Side-chain substitutions in a minibinder for dynein axonemal light chain 1

An arginine on a loop of the target gave this binding site its most distinctive feature: it hydrogen-bonded to the binder's backbone while also pairing with an acidic side chain. The target was dynein axonemal light chain 1 from Endopterygota, and the binder was an 81-residue minibinder. All the structures and changes in binding described here were computed, and none was measured.

The target sequence: MAKATTIKEAIKKWEDKTGDQAATATEVSLMFQWPPIEKMDNTLATLTNCEKLSLSTNMIEKVTGLNTFKKLRILSLGRNYIKGFTGMEPLGDTLEELWISYNLIEKLKGIHVLRNLKVLYMSNNLVKEWNLLASDYDYLHVTTRHRRYKGTDTPR

The starting binder: VDVIVKIKGADPSVSQEEALMAMTDEQLKQAFAFREDLSEKGATSPEDIEKLVNEWAKRFAKFGLAIEYDPKTDTVIIYIL

Computed backbone of the complex, before any changes:
Amino acid sequence: MAKATTIKEAIKKWEDKTGDQAATATEVSLMFQWPPIEKMDNTLATLTNCEKLSLSTNMIEKVTGLNTFKKLRILSLGRNYIKGFTGMEPLGDTLEELWISYNLIEKLKGIHVLRNLKVLYMSNNLVKEWNLLASDYDYLHVTTRHRRYKGTDTPR
Amino acid sequence: VDVIVKIKGADPSVSQEEALMAMTDEQLKQAFAFREDLSEKGATSPEDIEKLVNEWAKRFAKFGLAIEYDPKTDTVIIYIL
């Protein structure tokens, strides 16, 4: 019977695999866990120097535990079950790139809290009206269409 | 044991995250099913892992996937074909 991998367990596995320490690392990947991560929590606060974090390819529904990130510039939450941008407010001044493709987002409500955001990968979500991206977001590169392999759905 | 995904024949610079995003939903379900089976059988020795990988190879082929085990790195590699 598989019990979901906790953030604490994923960080420990990552440290064992890489030989790096979570507290000093600038790039941390907790993607593709088995069992998949279902809940984010405040253990993420141990990533005190993190500039790039991946939690992609898990089963996360609710974004939380991001209050202490002061340096995070790139966040990947691709292939999860996320419905919106609630919980990302602490990243508003620093986050430059968000990968959230293959989620359940229907509306862009709340995206403006990410005031420094420059790149948004959100292909393969549930958004039907893209006109919200017009003049209000002309500074933002958005990838909204599904494309098979050739890098459209991945950061490069 | 680690389980990673690669795209067959792709540029070596393609990241693990990029490879995972390239999977179809069905291919990903198969990868997770393999991970569940690996865990349930408690396969930790190279012999046990290789046996399991061989059992899954034919199934993976039906979904455009290949699978192999590298005992030097203790890593199962799933290839998108």
């Amino acid at each position: 019977m598989a019990k979901a991998t906790t953030i604490k367990e994923a960080i420990k596995k990552w440290e064992d695999k890489t030989g790096d320490q979570a507290a000093t690392a600038t790039e941390v990947s907790l993607m593709f866990q088995w069992p998949p991560i279902e809940k984010m929590d405040n253990t993420l606060a141990t990533l005190t120097n993190c500039e790039k974090l991946s939690l992609s390819t898990n089963m996360i529904e609710k974004v939380t535990g991001l209050n202490t990130f002061k340096k995070l510039r790139i966040l990947s939450l691709g292939r999860n079950y996320i419905k919106g941008f609630t919980g990302m407010e602490p990243l508003g001044d620093t986050l430059e790139e968000l990968w959230i493709s293959y989620n359940l987002i229907e509306k862009l409500k709340g995206i403006h809290v990410l005031r420094n955001l420059k790149v948004l990968y959100m292909s393969n979500n549930l958004v039907k009206e893209w006109n919200l991206l017009a003049s209000d977001y002309d500074y933002l590169h958005v990838t909204t269409r599904h494309r098979r392999y050739k890098g459209t759905d991945t950061p490069r | 044991v680690d389980v990673i995904v690669k795209i067959k024949g792709a540029d070596p610079s393609v990241s693990q995250e990029e490879a995972l995003m390239a999977m179809t939903d069905e291919q990903l379900k198969q990868a997770f099913a393999f991970r569940e089976d690996l865990s349930e059988k408690g396969a930790t020795s190279p012999e046990d892992i290789e046996k399991l990988v061989n059992e899954w190879a034919k199934r993976f082929a039906k979904f455009g996937l290949a699978i192999e085990y590298d005992p030097k790195t203790d890593t199962v590699i799933i290839y998108i074909l």

That arginine was the target's Arg79. It met the backbone of binder residues Leu20, Met21 and Met23, where the first helix ran into a loop, and it formed a salt bridge with binder Asp25. From the first helix, binder Glu17 reached the target's Ser54, Ser56 and Ser76. The second helix lay against a target loop bearing Phe32, Trp34 and Pro36, and the first strand also touched the target. Both chains had a phenylalanine at position 32, so we need to keep those two apart. Each design was made from the best one so far, the working design, and compared with it.

Design 1. With S39F, predicted affinity was lower, and the starting binder remained the working design. Ser39, in the binder's second helix, only grazed the target's Trp34, and the phenylalanine did no more. A large nonpolar ring had been added without finding a surface to cover, although these contacts alone did not explain the loss.

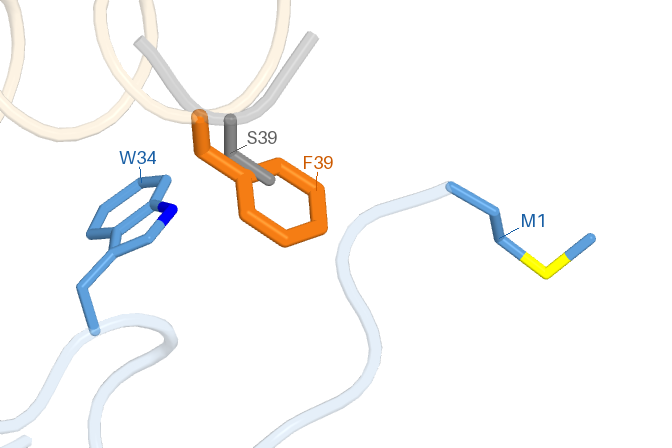
S39F beside target Met1 and Trp34, with the old side chain in gray, the new one in orange and the target's residues in blue. Here and below, any dashes link polar atoms that lie close in one sampled model; the description keeps to bonds found in a majority of the models.

Design 2. Q16M came out ahead in the prediction and became the working design. In the binder's first helix, Gln16 had rested against the target's Met31. Methionine kept that contact and reached the target's Phe32 as well. Both partners were nonpolar, so a flexible, oily side chain probably suited them better than a polar amide.

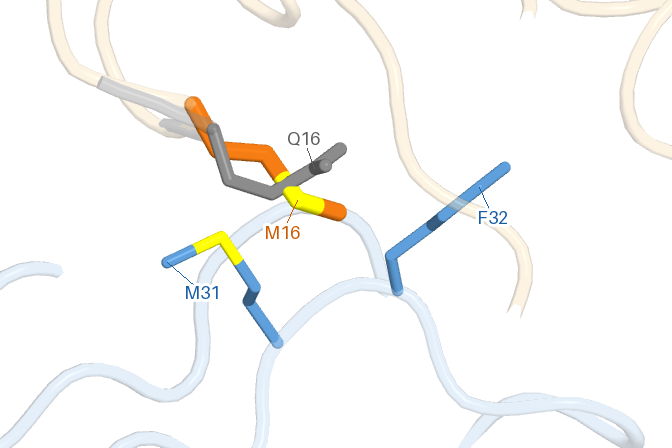
Q16M with target Met31 and Phe32.

Design 3. V3W scored far below the working design and was dropped. Val3, on the binder's first strand, had scarcely reached the target's Phe32, whereas tryptophan lay against it. So we had more contact and a much poorer result. Perhaps the bulky indole crowded the binder's own fold, but the target contacts did not reveal the cause.

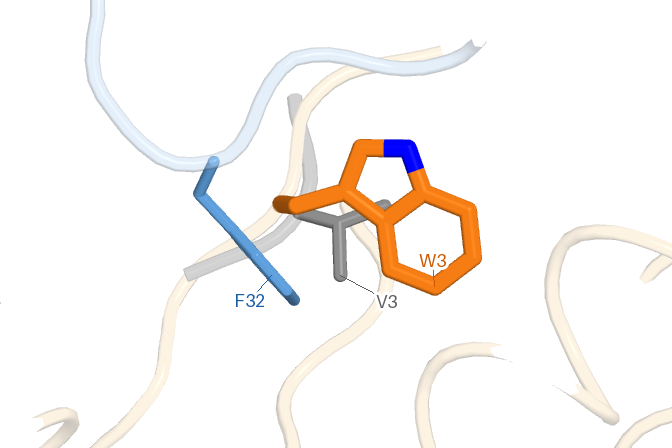
V3W next to target Phe32.

Design 4. D2E left predicted affinity about where it was, and the aspartate stayed. On the binder's first strand, Asp2 had leaned on the target's Lys17, and the longer glutamate formed a salt bridge with it. Charged groups give up favorable interactions with water when they pair, which may be why the bridge brought no clear benefit.

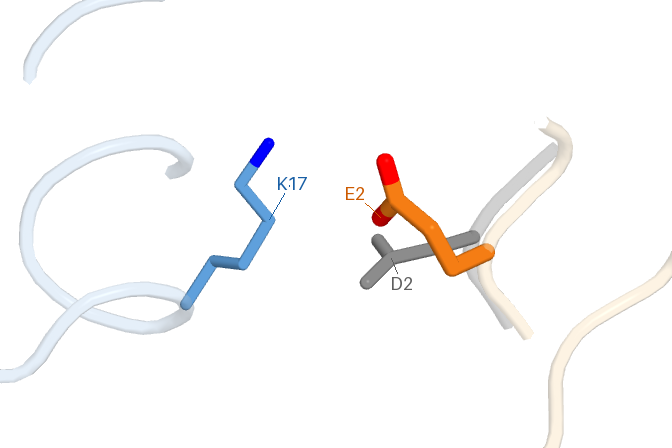
D2E with target Lys17.

Design 5. E17K/R35Q fell far behind in the prediction, and neither substitution was kept. Binder Glu17 had hydrogen-bonded to the target's Ser54, Ser56 and Ser76 and touched its Trp99. Binder Arg35 had bonded to the backbone of the target's Phe32 while lying along that residue and Trp34. The variant could not be placed reliably on the target, so its contacts were unknown. Lysine cannot accept hydrogen bonds as a carboxylate does, and glutamine lacks arginine's reach, so either change could have been responsible.

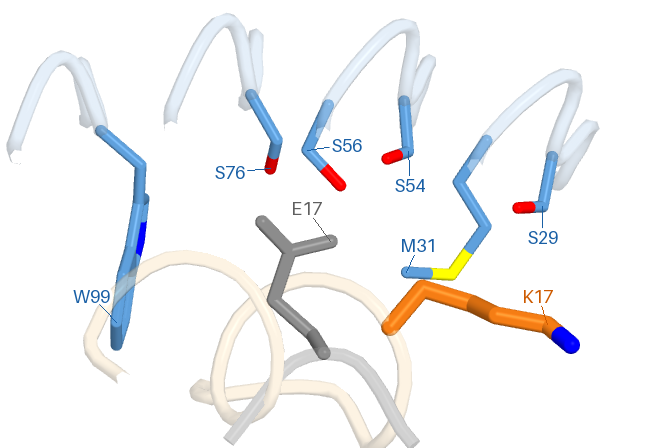
E17K among target Met31, Ser54, Ser56, Ser76 and Trp99.

Design 6. Predicted affinity was higher with E36K, which joined Q16M in the working design. At this position in the binder's second helix, glutamate and lysine both sat against the target's Trp34. The partner stayed the same while the charge reversed. An electron-rich indole may have preferred a positive neighbor to a negative one, though that remained an inference.

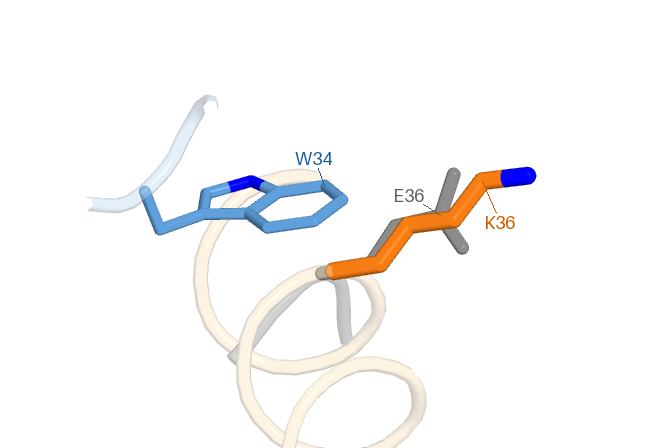
E36K alongside target Trp34.

Design 7. D2E, now on the binder carrying Lys36, scored about level with the working design and was not adopted. In this background, binder Asp2 already touched the target's Lys17 and formed a salt bridge with it. Glutamate did the same, so its extra methylene apparently had nothing to add.

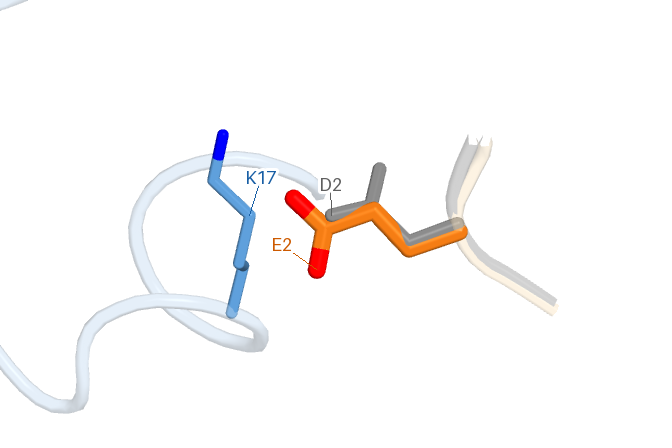
D2E beside target Lys17.

Design 8. M23E gave a far lower predicted affinity, and methionine was retained. This residue, in the loop between the binder's first two helices, hydrogen-bonded to the target's Arg79 through its backbone both before and after. Elsewhere, binder Glu18 gained a contact with the target's Trp99. Neither observation accounted for the loss. One possibility was that a charged side chain unsettled the loop itself.

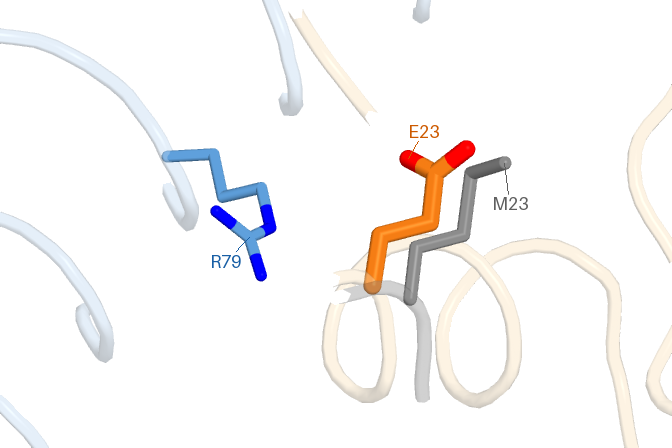
M23E near target Arg79.

Design 9. M23A came out roughly even in the prediction, so the working design kept Met23. Alanine preserved the backbone hydrogen bond to the target's Arg79, as we might expect for an interaction that used no side-chain atoms of the binder. Most of the methionine therefore seemed dispensable, which suggested that glutamate had suffered for what it introduced more than for what it removed.

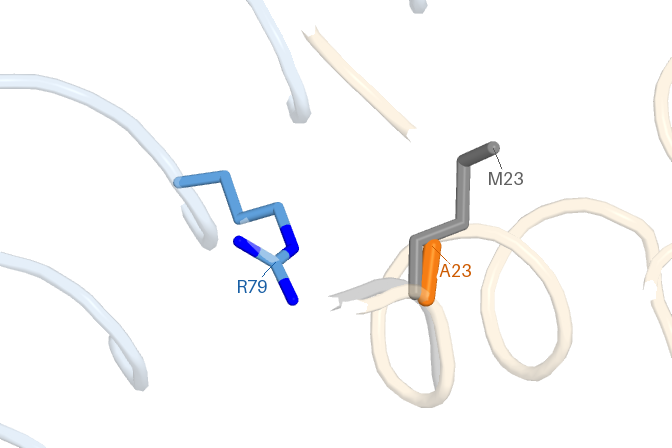
M23A with target Arg79.

Design 10. M23N/S39V scored far below the working design and was set aside. Binder Asn23 kept the backbone bond to the target's Arg79, and Val39 settled against the target's Trp34, which serine had only brushed. Binder Glu18 again picked up the target's Trp99. Nothing in those contacts explained the drop. A dislike of polar side chains at position 23 would fit the glutamate and alanine results, but the valine's share could not be separated out.

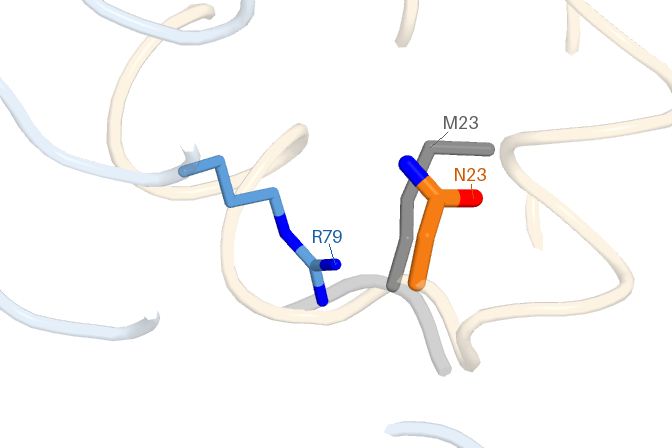
M23N next to target Arg79.

Design 11. With M21V/R35M, predicted affinity was much lower, and both were discarded. Binder Met21 had covered the target's Gly78 and Arg79, with backbone hydrogen bonds to Arg79 and His146. Valine kept only the bond to Arg79 and shifted its packing to the target's Tyr102. At binder position 35, methionine still lay on the target's Phe32 and Trp34 but had no side-chain donor for the Phe32 backbone. Each substitution removed something plausibly useful, so neither could take the blame alone.

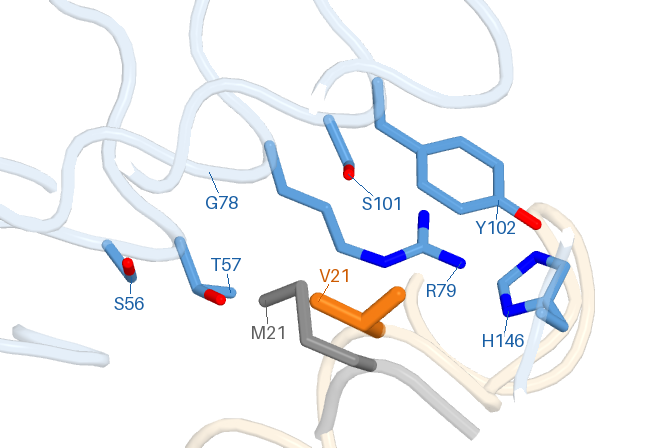
M21V with nearby target residues, including Gly78, Arg79, Tyr102 and His146.

Design 12. M16L came out behind in the prediction, leaving Met16 in place. Leucine held on to the target's Met31 but lost its Phe32, and binder Ala31 lost contact with that ring too. Like the original glutamine, leucine touched Met31 alone. Being nonpolar was apparently not enough here, and methionine's longer, unbranched chain seemed to matter for spanning both residues.

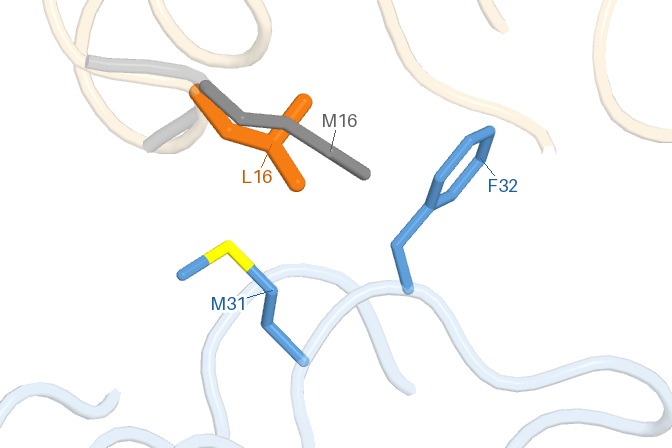
M16L beside target Met31 and Phe32.

Design 13. D11M/R35K scored above the working design, and both substitutions were carried forward. Position 11, in a binder loop, made no lasting contact with the target as either residue. Binder Lys35 did what arginine had done, bonding to the backbone of the target's Phe32 and lying against Phe32 and Trp34. Binder Glu18 gained contact with the target's Trp99, but we had also seen that in designs that fared badly. The contacts gave no clear reason for the gain, and it belonged to the pair.

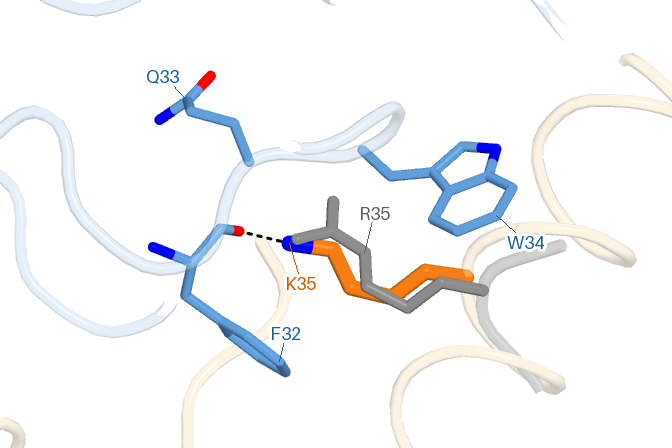
R35K along target Phe32, Gln33 and Trp34.

Design 14. L28Y finished far behind in the prediction and was not kept. Leu28, in the binder's second helix, nestled against the target's Thr57 and Arg79, and tyrosine had the same partners. The contacts thus left the loss unexplained. A larger, rigid ring with a hydroxyl may simply have fitted poorly so close to the arginine and its hydrogen bonds.

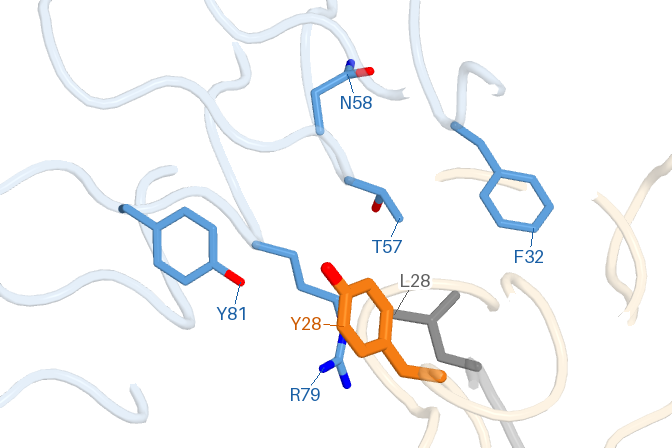
L28Y among target Phe32, Thr57, Asn58, Arg79 and Tyr81.

Design 15. Predicted affinity was essentially unchanged by S39W, and serine stayed. Where binder Ser39 had hardly touched the target's Trp34, tryptophan spread across the target's Ala2, Trp34 and Pro35. It found more surface than phenylalanine had, which may have offset the cost of a bulky nonpolar group without yielding a net gain.

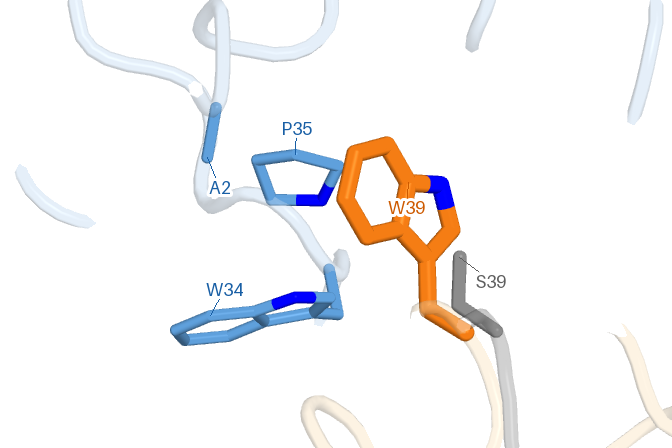
S39W with target Ala2, Trp34 and Pro35.

Design 16. A31R/K35T scored far below the working design and was rejected. In the binder's second helix, Ala31 had sat against the target's Phe32, while Lys35 had bonded to that residue's backbone and covered both it and Trp34. No dependable binding pose emerged for the variant. Arginine might have been too large for the alanine's place, and threonine too short to stand in for lysine, but the two effects were not tested separately.

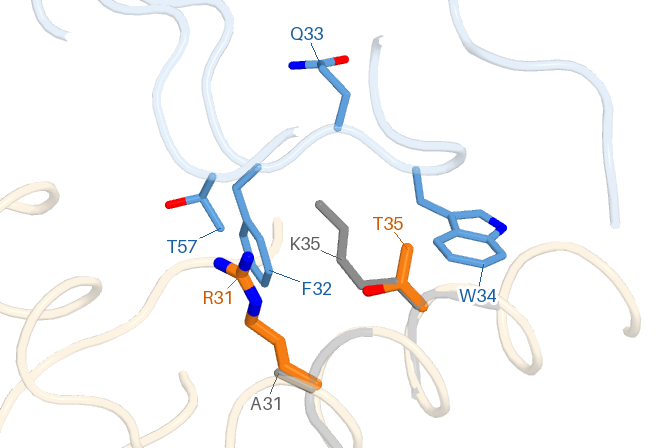
A31R/K35T laid onto the earlier design's pose, with target Phe32, Gln33, Trp34 and Thr57.

Design 17. F32R ended about level in the prediction, and phenylalanine was retained. The binder's Phe32, in the second helix, had fitted among the target's Phe32, Trp34, Pro36 and Thr57. Arginine kept the packing with Trp34 and hydrogen-bonded to the backbone of the target's Thr57 and Asn58. It looked like an even exchange of nonpolar contact for polar bonds.

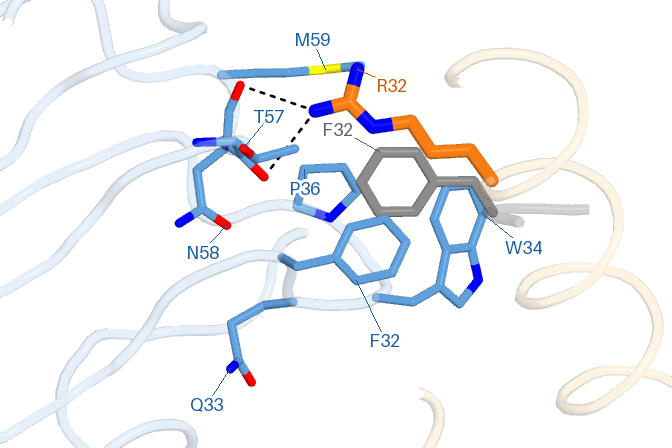
Binder substitution F32R amid target Phe32, Trp34, Pro36, Thr57 and Asn58.

Design 18. For E18L/K36L, predicted affinity was lower, and the working design stood. Binder position 18, in the first helix, still touched the target's Trp99, and position 36 still touched its Trp34. With the partners unchanged, the contacts offered no explanation. Losing a positive charge beside Trp34 would fit the E36K result, but removing the glutamate at position 18 could equally have mattered.

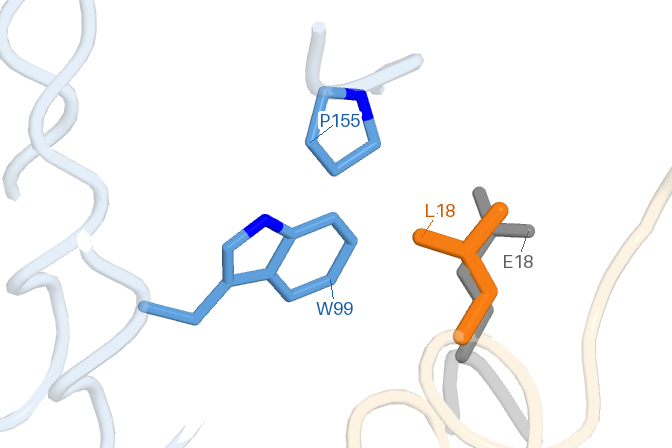
E18L near target Trp99 and Pro155.

Design 19. F32K scored below the working design and was not taken up. Lysine only skimmed the target's Phe32 and Trp34, giving up the broad packing of the binder's phenylalanine, and binder Ala31 lost touch with the target's Phe32. Unlike arginine, it made no hydrogen bonds to the target's backbone in return. Positive charge alone apparently could not replace the ring.

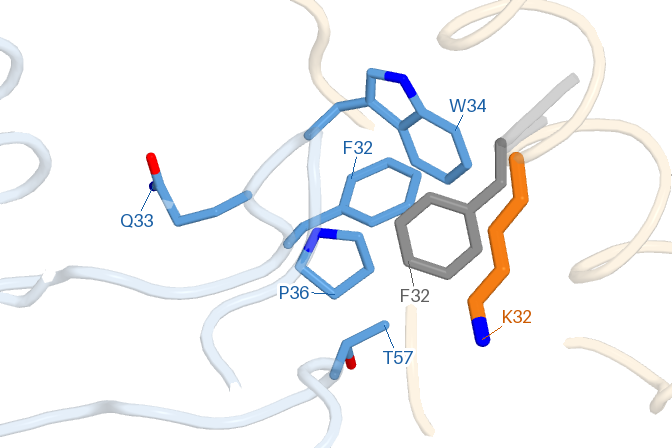
Binder substitution F32K with target Phe32, Gln33, Trp34, Pro36 and Thr57.

The best of the series was design 13, which carried D11M/Q16M/R35K/E36K relative to the start. Its predicted affinity was far higher than that of the starting binder, and its interface was modelled with confidence.

Its sequence: VDVIVKIKGAMPSVSMEEALMAMTDEQLKQAFAFKKDLSEKGATSPEDIEKLVNEWAKRFAKFGLAIEYDPKTDTVIIYIL

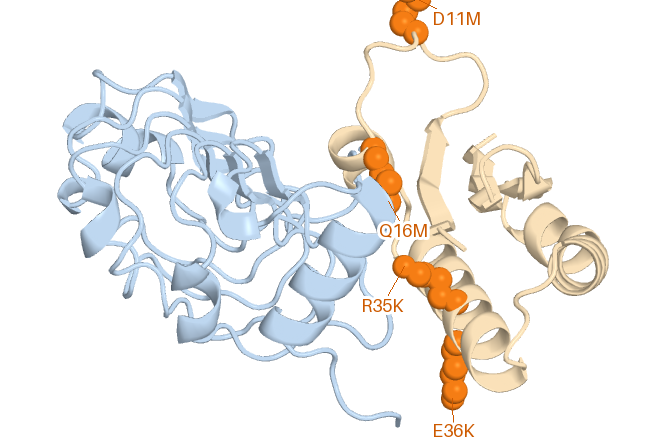
The whole final complex, with the target in pale blue, the binder in pale orange and the side chains that differ from the start as orange spheres.

So what did this target want from a binder? Along the target loop containing Met31, Phe32 and Trp34, the predictions favored long, flexible side chains at several binder positions. Methionine at 16 spanned Met31 and Phe32 where glutamine and leucine did not, and lysine at 36 outranked glutamate beside Trp34. Position 35 appeared to need a long hydrogen-bond donor, lysine or arginine, although it was only ever changed alongside another residue. Binder position 32 accepted either phenylalanine for packing or arginine for bonds to the target's backbone, with a small alanine next door at 31.

Around the target's Arg79, the favored design kept the backbone bonds from binder Leu20, Met21 and Met23, the salt bridge from Asp25 and a leucine at 28. It also kept Glu17 facing the target's serines. Support for these was uneven, since Leu20 and Asp25 were never varied, and Glu17 and Met21 were changed only in pairs.

The predictions argued against tryptophan at binder position 3, tyrosine at 28, lysine at 32, and glutamate or possibly other polar residues at 23. They offered no reward for a longer acid at 2 or for more bulk at 39. What they favored overall was a binder that covered the target's aromatic loop with side chains of suitable reach while preserving its hydrogen bonds to that loop, to the serines and to Arg79.